Designing a minibinder for shikimate kinase

The target is shikimate kinase from Cyanophyceae: MSLVTALNGLDLFLVGLMGSGKTTIGKLLAESLGYTYVDTDSLIENVTGRSIPEIFASDGEAGFRQIETQVLEEVASYRRLVVATGGGIVIRPENWSYLQQGLVIWLDVPIPELLRRLEGDQNRPLLQTEAPATTLQALWEQRRDRYAQADLRIAIEASEDPEVTMQRILEVIPSVLKNSADSSPAEIET

The starting binder has 83 residues: PTPRERWLERLFRNARKLAREAPERGAASAEDLLEAIARLRLAMQANDAEAGIAPMNRLKELYGGGSPELDQLGRDVADFFRQ

A model of the two together, with the target as the first chain:
Amino acid sequence: MSLVTALNGLDLFLVGLMGSGKTTIGKLLAESLGYTYVDTDSLIENVTGRSIPEIFASDGEAGFRQIETQVLEEVASYRRLVVATGGGIVIRPENWSYLQQGLVIWLDVPIPELLRRLEGDQNRPLLQTEAPATTLQALWEQRRDRYAQADLRIAIEASEDPEVTMQRILEVIPSVLKNSADSSPAEIET
Amino acid sequence: PTPRERWLERLFRNARKLAREAPERGAASAEDLLEAIARLRLAMQANDAEAGIAPMNRLKELYGGGSPELDQLGRDVADFFRQ
């Protein structure tokens, strides 16, 4: 049975801190599976007409999280998506009711490598401080137990080629599908 | 759920069905259709009729100039905002 057939249209949700490669890995997975790639942060910006920093400035983090949940609810109603999520998607417990409708994959990148990737990025409000390493460490400590609820943890080494990471993910998915044994299946395709 | 909420969910179930069928007919990408539907849903949840205009027009454009189902969606959206 092919992996695409075994997935039966099940969405893949990528979770992890900013800089973990959700966009790059997500696009590679979507291409390999014939799935559609979606980024929840990009969708939020396009739908609201505001950048994420603008939303934080006008509506606060709580307002952003409410919009994020509404977008995630819509995304979760589709099939055959690879979904790159924002780093804080795991904060609100109700988001798990949507994430668990698909296969949740945690991209776990060491903090030093995340810092290297994010150097100079002005689009991350939570990192616009004098101490971005301390901020990122604190975010990881606050969120790691929630990321650990993912169906699959992929530990990524600093120099790993994203295509190798994508192949590792594809190789492990069958083992997680067998263990997850359809307790709340994605809808059959129409 | 309230009658209005049930009406909203039925409306978007139909819209999602249209979006799933579009790639099979050579229309716009599923991503563009998902974006337009999400914009429309947020406008309706906020009861913001002005914000619903552009995404409804975008859906018509993406689906290749319309269909009876898409025309019905447009009327249902207009009726939703008139309540």

The site is mostly helical. It includes the target's nonpolar Leu43, Val47, Val71 and Val75, polar Asn46, Gln70 and Ser77, and acidic Glu73 and Glu74, along with a loop carrying Tyr78, Arg79 and Arg80. All structures and binding effects here are computed, so experiments might show something different. Each variant makes one substitution in the running best, which at first is the starting binder.

1. What effect does A38L, in the binder's second helix, have on binding? Predicted binding improves greatly. The starting binder cannot be placed reliably on the target, whereas Leu38 settles against target Leu43, Val47, Val71 and Glu74. Leucine probably fills a largely nonpolar hollow that alanine is too small to occupy. This variant becomes the running best.

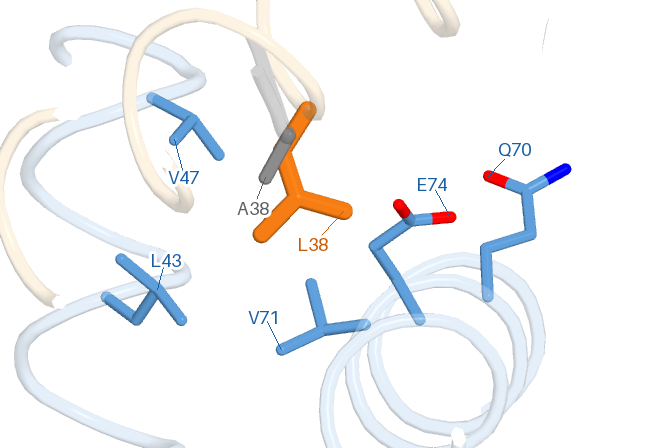
A38L is shown with target Leu43, Val47, Val71 and Glu74, the old side chain in gray, the new in orange and target residues in blue. Each close-up shows one of several predicted models, with close polar atoms joined by dashes; a bond that most other predictions lack is treated as absent in the text.

2. How does R39Q, at the next position, compare with the running best in affinity? The two match closely in the prediction, so Arg39 stays. Both side chains touch target Val47 and hydrogen-bond to the Asn46 backbone, suggesting that a positive charge is unnecessary. Binder Glu35 also gains a hydrogen bond to target Asn46.

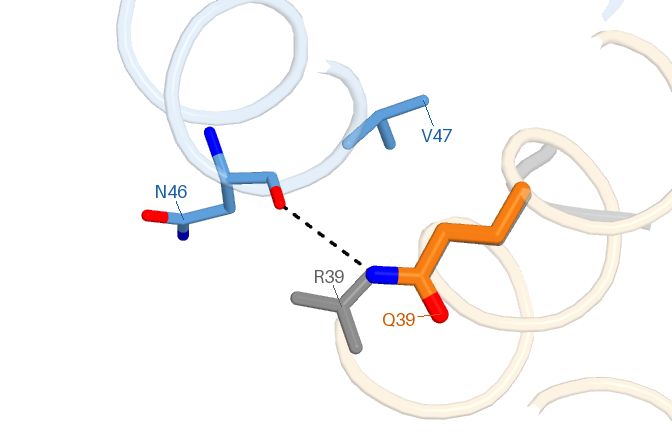
R39Q is shown with target Asn46 and Val47.

3. Is L38K likely to hurt the interaction? Yes, it is predicted to hurt badly. Leucine's packing around target Leu43, Val47 and Val71 gives way to an uncertain placement of the binder. Burying lysine's charge there is probably costly, even with target Glu74 nearby.

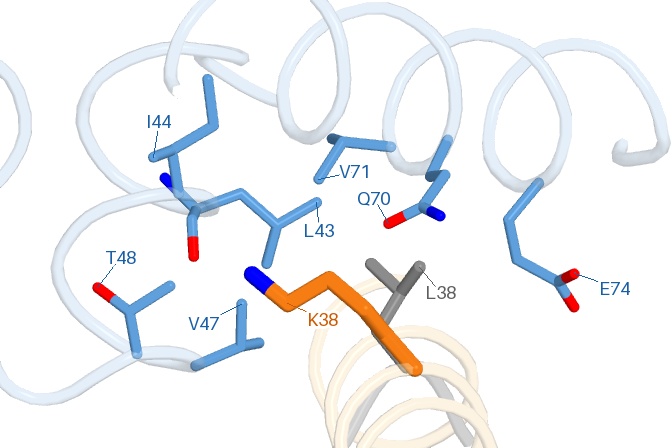
L38K is overlaid on the earlier design's pose, with target Leu43, Val47, Val71 and Glu74.

4. How would L34D, one turn before binder Leu38, change the interaction? It is expected to weaken it greatly. Leu34 rests against target Leu43, Glu74, Val75 and Tyr78, but with aspartate no dependable bound arrangement emerges. A short acid likely sacrifices nonpolar contact and repels target Glu74.

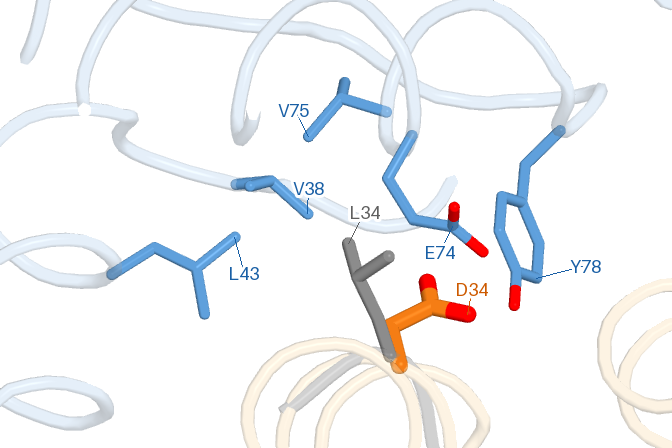
L34D is overlaid on the earlier design's pose, with target Leu43, Glu74, Val75 and Tyr78.

5. What does I37M, in the second helix, do to binding? Modelled binding is essentially unaltered, and Ile37 stays. Isoleucine lies against target Glu74, while the more flexible methionine only grazes Glu74 and Tyr78. Binder Glu35 adds a hydrogen bond to target Asn46.

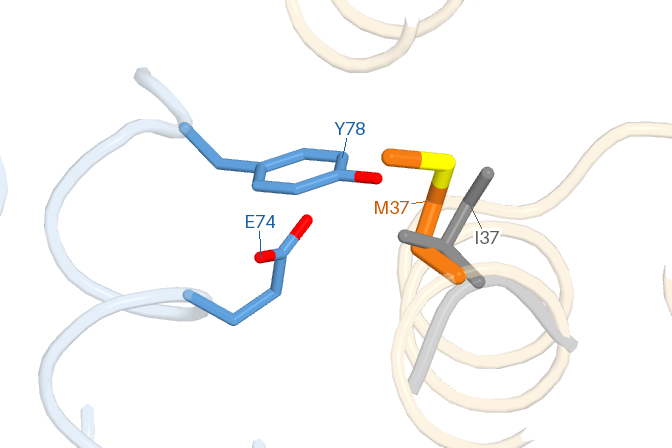
I37M is shown with target Glu74 and Tyr78.

6. How does R20L, in the first helix, measure up to the running best? Its predicted affinity is about the same, so Arg20 stays. Arginine hydrogen-bonds to the backbone of target Ser77 and leans on Tyr78, whereas leucine merely brushes that ring. Those arginine contacts appear to contribute little.

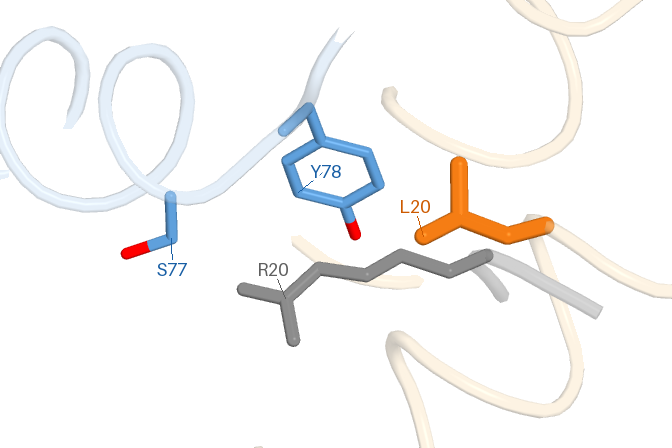
R20L is shown with target Ser77 and Tyr78.

7. Would I37S harm the interaction? No, it is predicted to stay about the same, and the running best is unchanged. Serine trades packing against target Glu74 for hydrogen bonds to Glu74 and Tyr78, and binder Glu35 again bonds to target Asn46. Position 37 seems not to require a hydrophobic side chain.

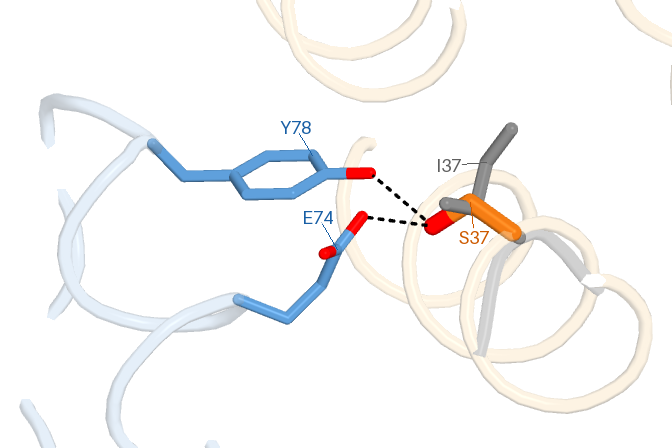
I37S is shown with target Glu74 and Tyr78.

8. How would R39D alter the interaction? It is predicted to weaken it. Aspartate loses the hydrogen bond to the target's Asn46 backbone and scarcely reaches Val47, although binder Glu35 gains contacts with target Leu43 and Asn46. Arginine and glutamine are both longer and can donate hydrogen bonds, which may explain why they fare better.

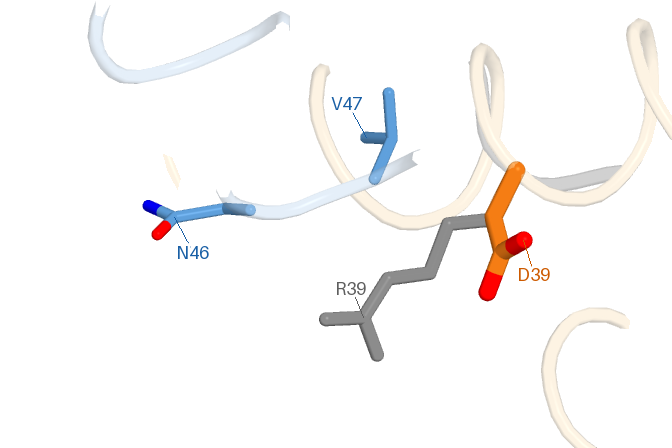
R39D is shown with target Asn46 and Val47.

9. What is the effect of L34H on binding? Predicted binding suffers severely. Where leucine fits among target Leu43, Glu74, Val75 and Tyr78, histidine leaves the binder's position in doubt. Like aspartate, its polar ring is probably a poor match for this mostly nonpolar surface.

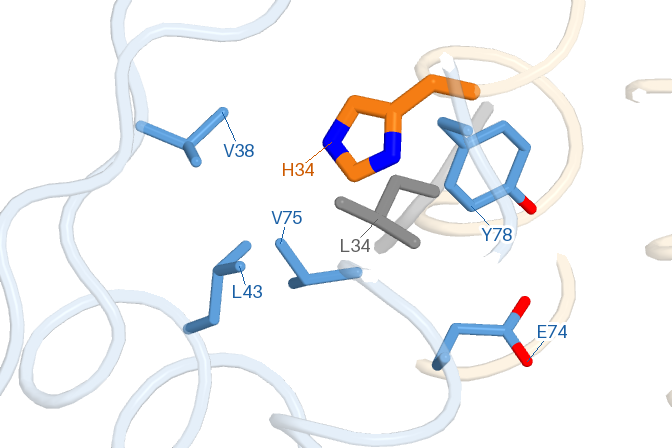
L34H is shown with target Leu43, Glu74, Val75 and Tyr78.

10. How does N14R, in the first helix, compare with the running best? It outperforms it in predicted affinity and is carried forward. Neither side chain makes a lasting target contact. Elsewhere, binder Ala30 comes to rest on target Tyr78, and binder Arg41 loses its salt bridge to target Glu74. The effect may be indirect, as the contacts do not clearly explain it.

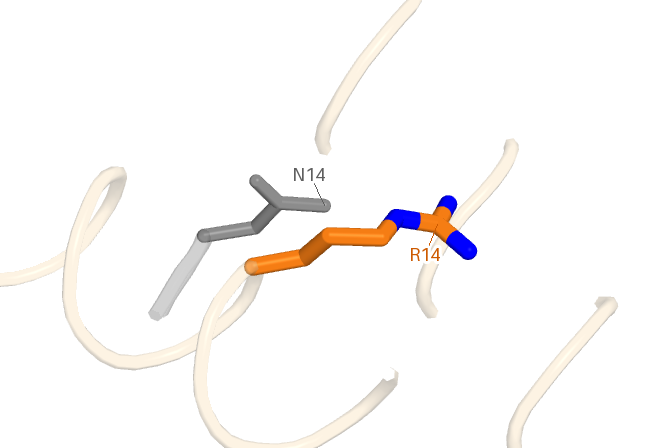
N14R is shown with no target residue near enough to draw.

11. Is E35Y, in the second helix, likely to hurt binding? Yes, a large loss is predicted. Glu35 only skims target Leu43, Asn46 and Val47, while tyrosine presses against the latter two and hydrogen-bonds to the Asn46 backbone. Binder Arg41 regains its bridge to target Glu74, and binder Ala30 leaves target Tyr78. Despite the added contacts, the bulky ring may shift the helix unfavorably.

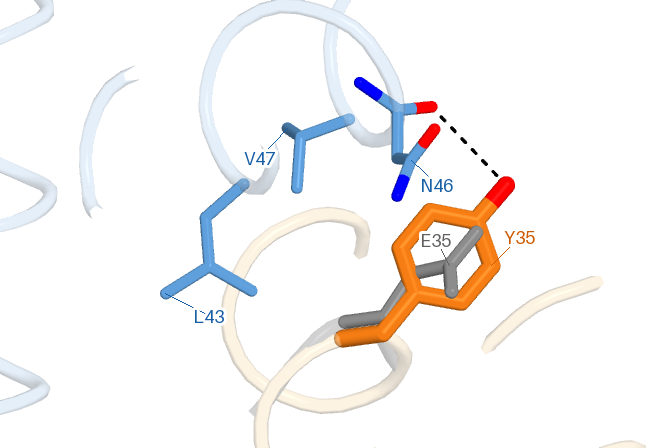
E35Y is shown with target Leu43, Asn46 and Val47.

12. How would R16Y, in the first helix, change the interaction? It is expected to weaken it sharply. Arg16 forms salt bridges with target Glu73 and Glu74, whereas tyrosine contacts target Ser77 and Tyr78, bonding to the Ser77 backbone. Binder Arg20 and Ala30 lose their packing against that Tyr78. Binder Arg41 gains contacts with both glutamates, but apparently cannot make up for the lost charge pairing.

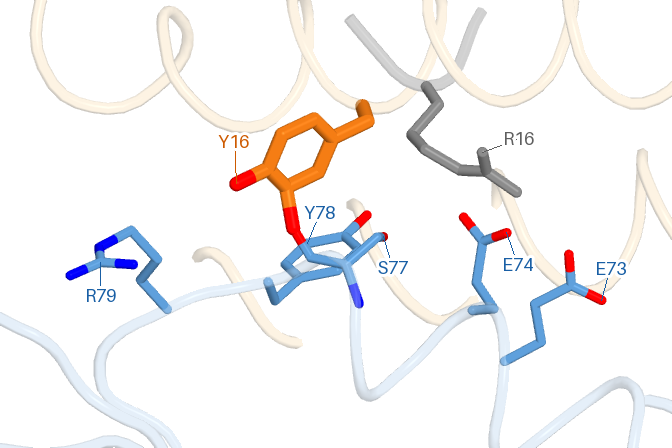
R16Y is shown with target Glu73, Glu74, Ser77 and Tyr78.

13. What effect does L42A, in the second helix, have? Computed binding suffers. Leu42 sits against target Val47, while alanine keeps no consistent target contact. The larger side chain probably extends the nonpolar strip formed by binder Leu34 and Leu38.

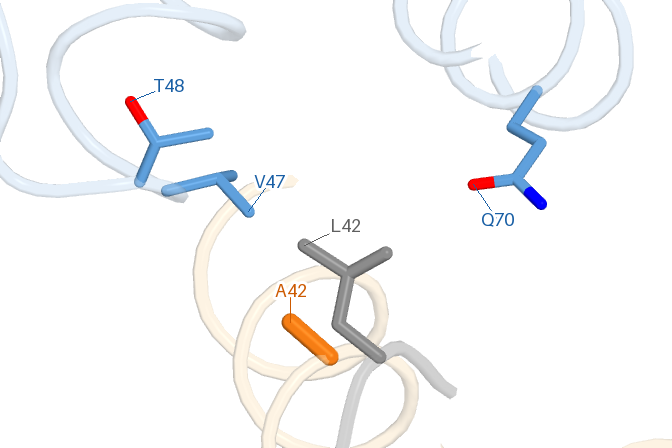
L42A is shown with target Val47, Thr48 and Gln70.

14. How does E35L stand against the running best? It falls short in predicted affinity. Leucine replaces glutamate's glancing contacts with packing against target Leu43 alone, and binder Ala30 parts from target Tyr78. Simply making position 35 nonpolar does not seem to help.

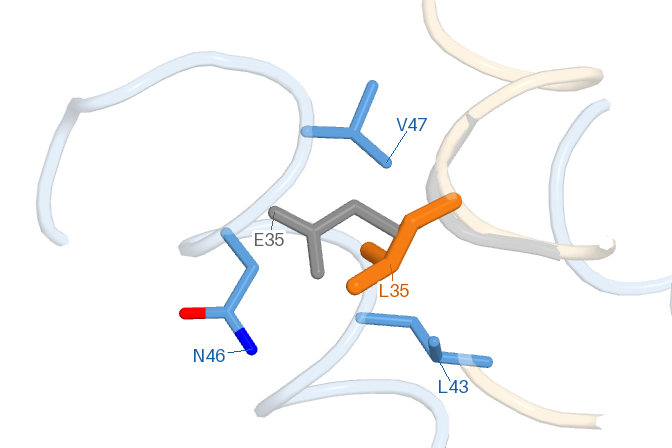
E35L is shown with target Leu43, Asn46 and Val47.

15. Would I37W hurt the interaction? Yes, it is predicted to. Tryptophan only grazes target Glu74 and Tyr78, and binder Arg16, Arg20 and Ala30 lose packing on that pair. Binder Ala19, Glu35 and Arg41 gain target contacts. Since methionine and serine are tolerated, the large ring probably disturbs how the helices sit.

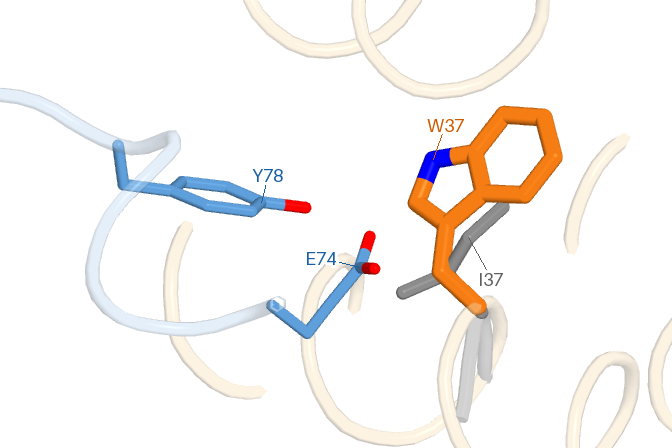
I37W is shown with target Glu74 and Tyr78.

16. How would L38F affect the interaction? It would weaken it greatly, according to the prediction. Phenylalanine keeps contact with target Val47 and Val71 but exchanges Leu43 and Glu74 for Ile67 and Gln70. Binder Glu35 gains contacts, while binder Arg16 stops packing against target Glu74. Shape seems to matter here as well as hydrophobicity.

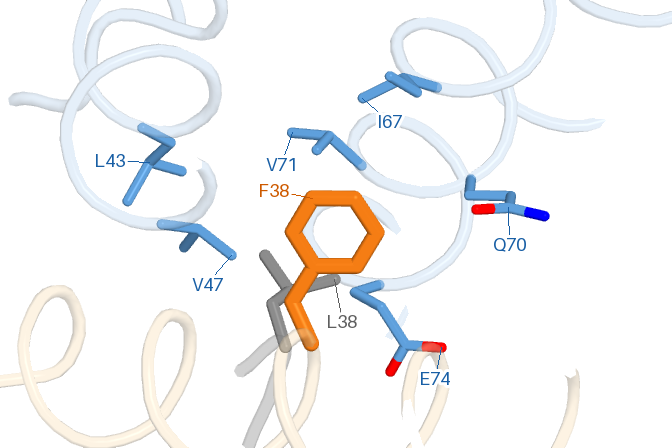
L38F is shown with target Leu43, Val47, Ile67, Gln70, Val71 and Glu74.

17. What does E35I do to binding? Predicted binding hardly changes, so Glu35 stays. Isoleucine lies more snugly against target Leu43, Asn46 and Val47, but binder Arg16 loses its bridge to target Glu73 and binder Ala30 leaves target Tyr78. These changes may cancel, and the broader packing may explain why isoleucine fares better than leucine.

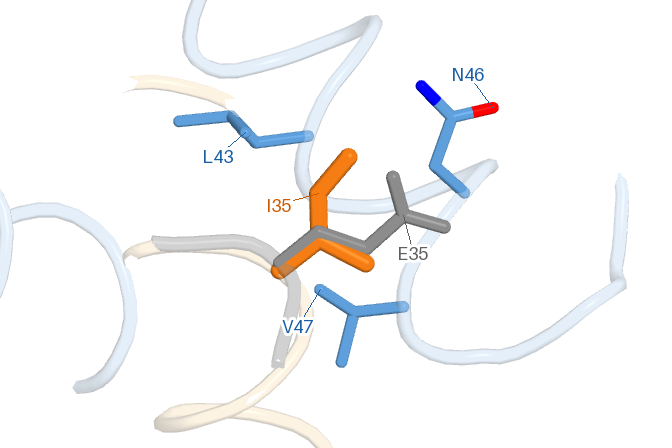
E35I is shown with target Leu43, Asn46 and Val47.

18. How does P23Y, in the first helix, compare with the running best? It far outperforms it in predicted affinity and is kept. Proline has no stable target contact, whereas tyrosine rests on target Tyr78 and hydrogen-bonds to the Arg79 backbone. Binder Glu24 and Arg41 gain salt bridges to target Arg80 and Glu74 respectively, while binder Arg16 and Ile37 lose packing on Glu74. The benefit probably comes from extending the interface along the target's loop.

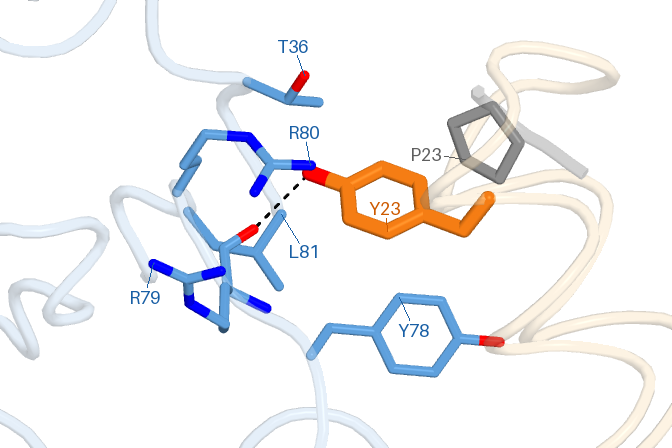
P23Y is shown with target Tyr78, Arg79 and Arg80.

The best design overall carries A38L, N14R and P23Y and is predicted to bind far better than the start, with a confidently modelled interface.

Its sequence is: PTPRERWLERLFRRARKLAREAYERGAASAEDLLEAILRLRLAMQANDAEAGIAPMNRLKELYGGGSPELDQLGRDVADFFRQ

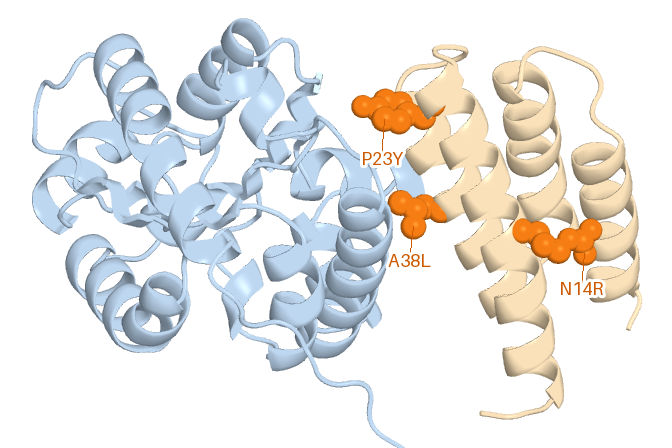
The final complex is shown with the target in pale blue, the binder in pale orange and the side chains changed from the start as orange spheres.

Against this target, the predictions favor leucines at binder positions 34, 38 and 42, covering target Leu43, Val47, Val71 and Val75. They also favor arginine at 16 to pair with target Glu73 and Glu74, and tyrosine at 23 to engage the target's Tyr78 loop. Position 39 suits a long polar side chain, and arginine at 14 helps without steady target contact. Binder Glu24 and Arg41 add salt bridges, Phe12 adds packing and Gln45 a hydrogen bond, though no variant tests these four.

The predictions argue against charged or polar replacements at binder positions 34 and 38, alanine at 38 or 42, aspartate at 39, leucine at 35, and bulky aromatic rings at 16, 35, 37 or 38. They leave room for leucine at 20, isoleucine at 35, and methionine or serine at 37.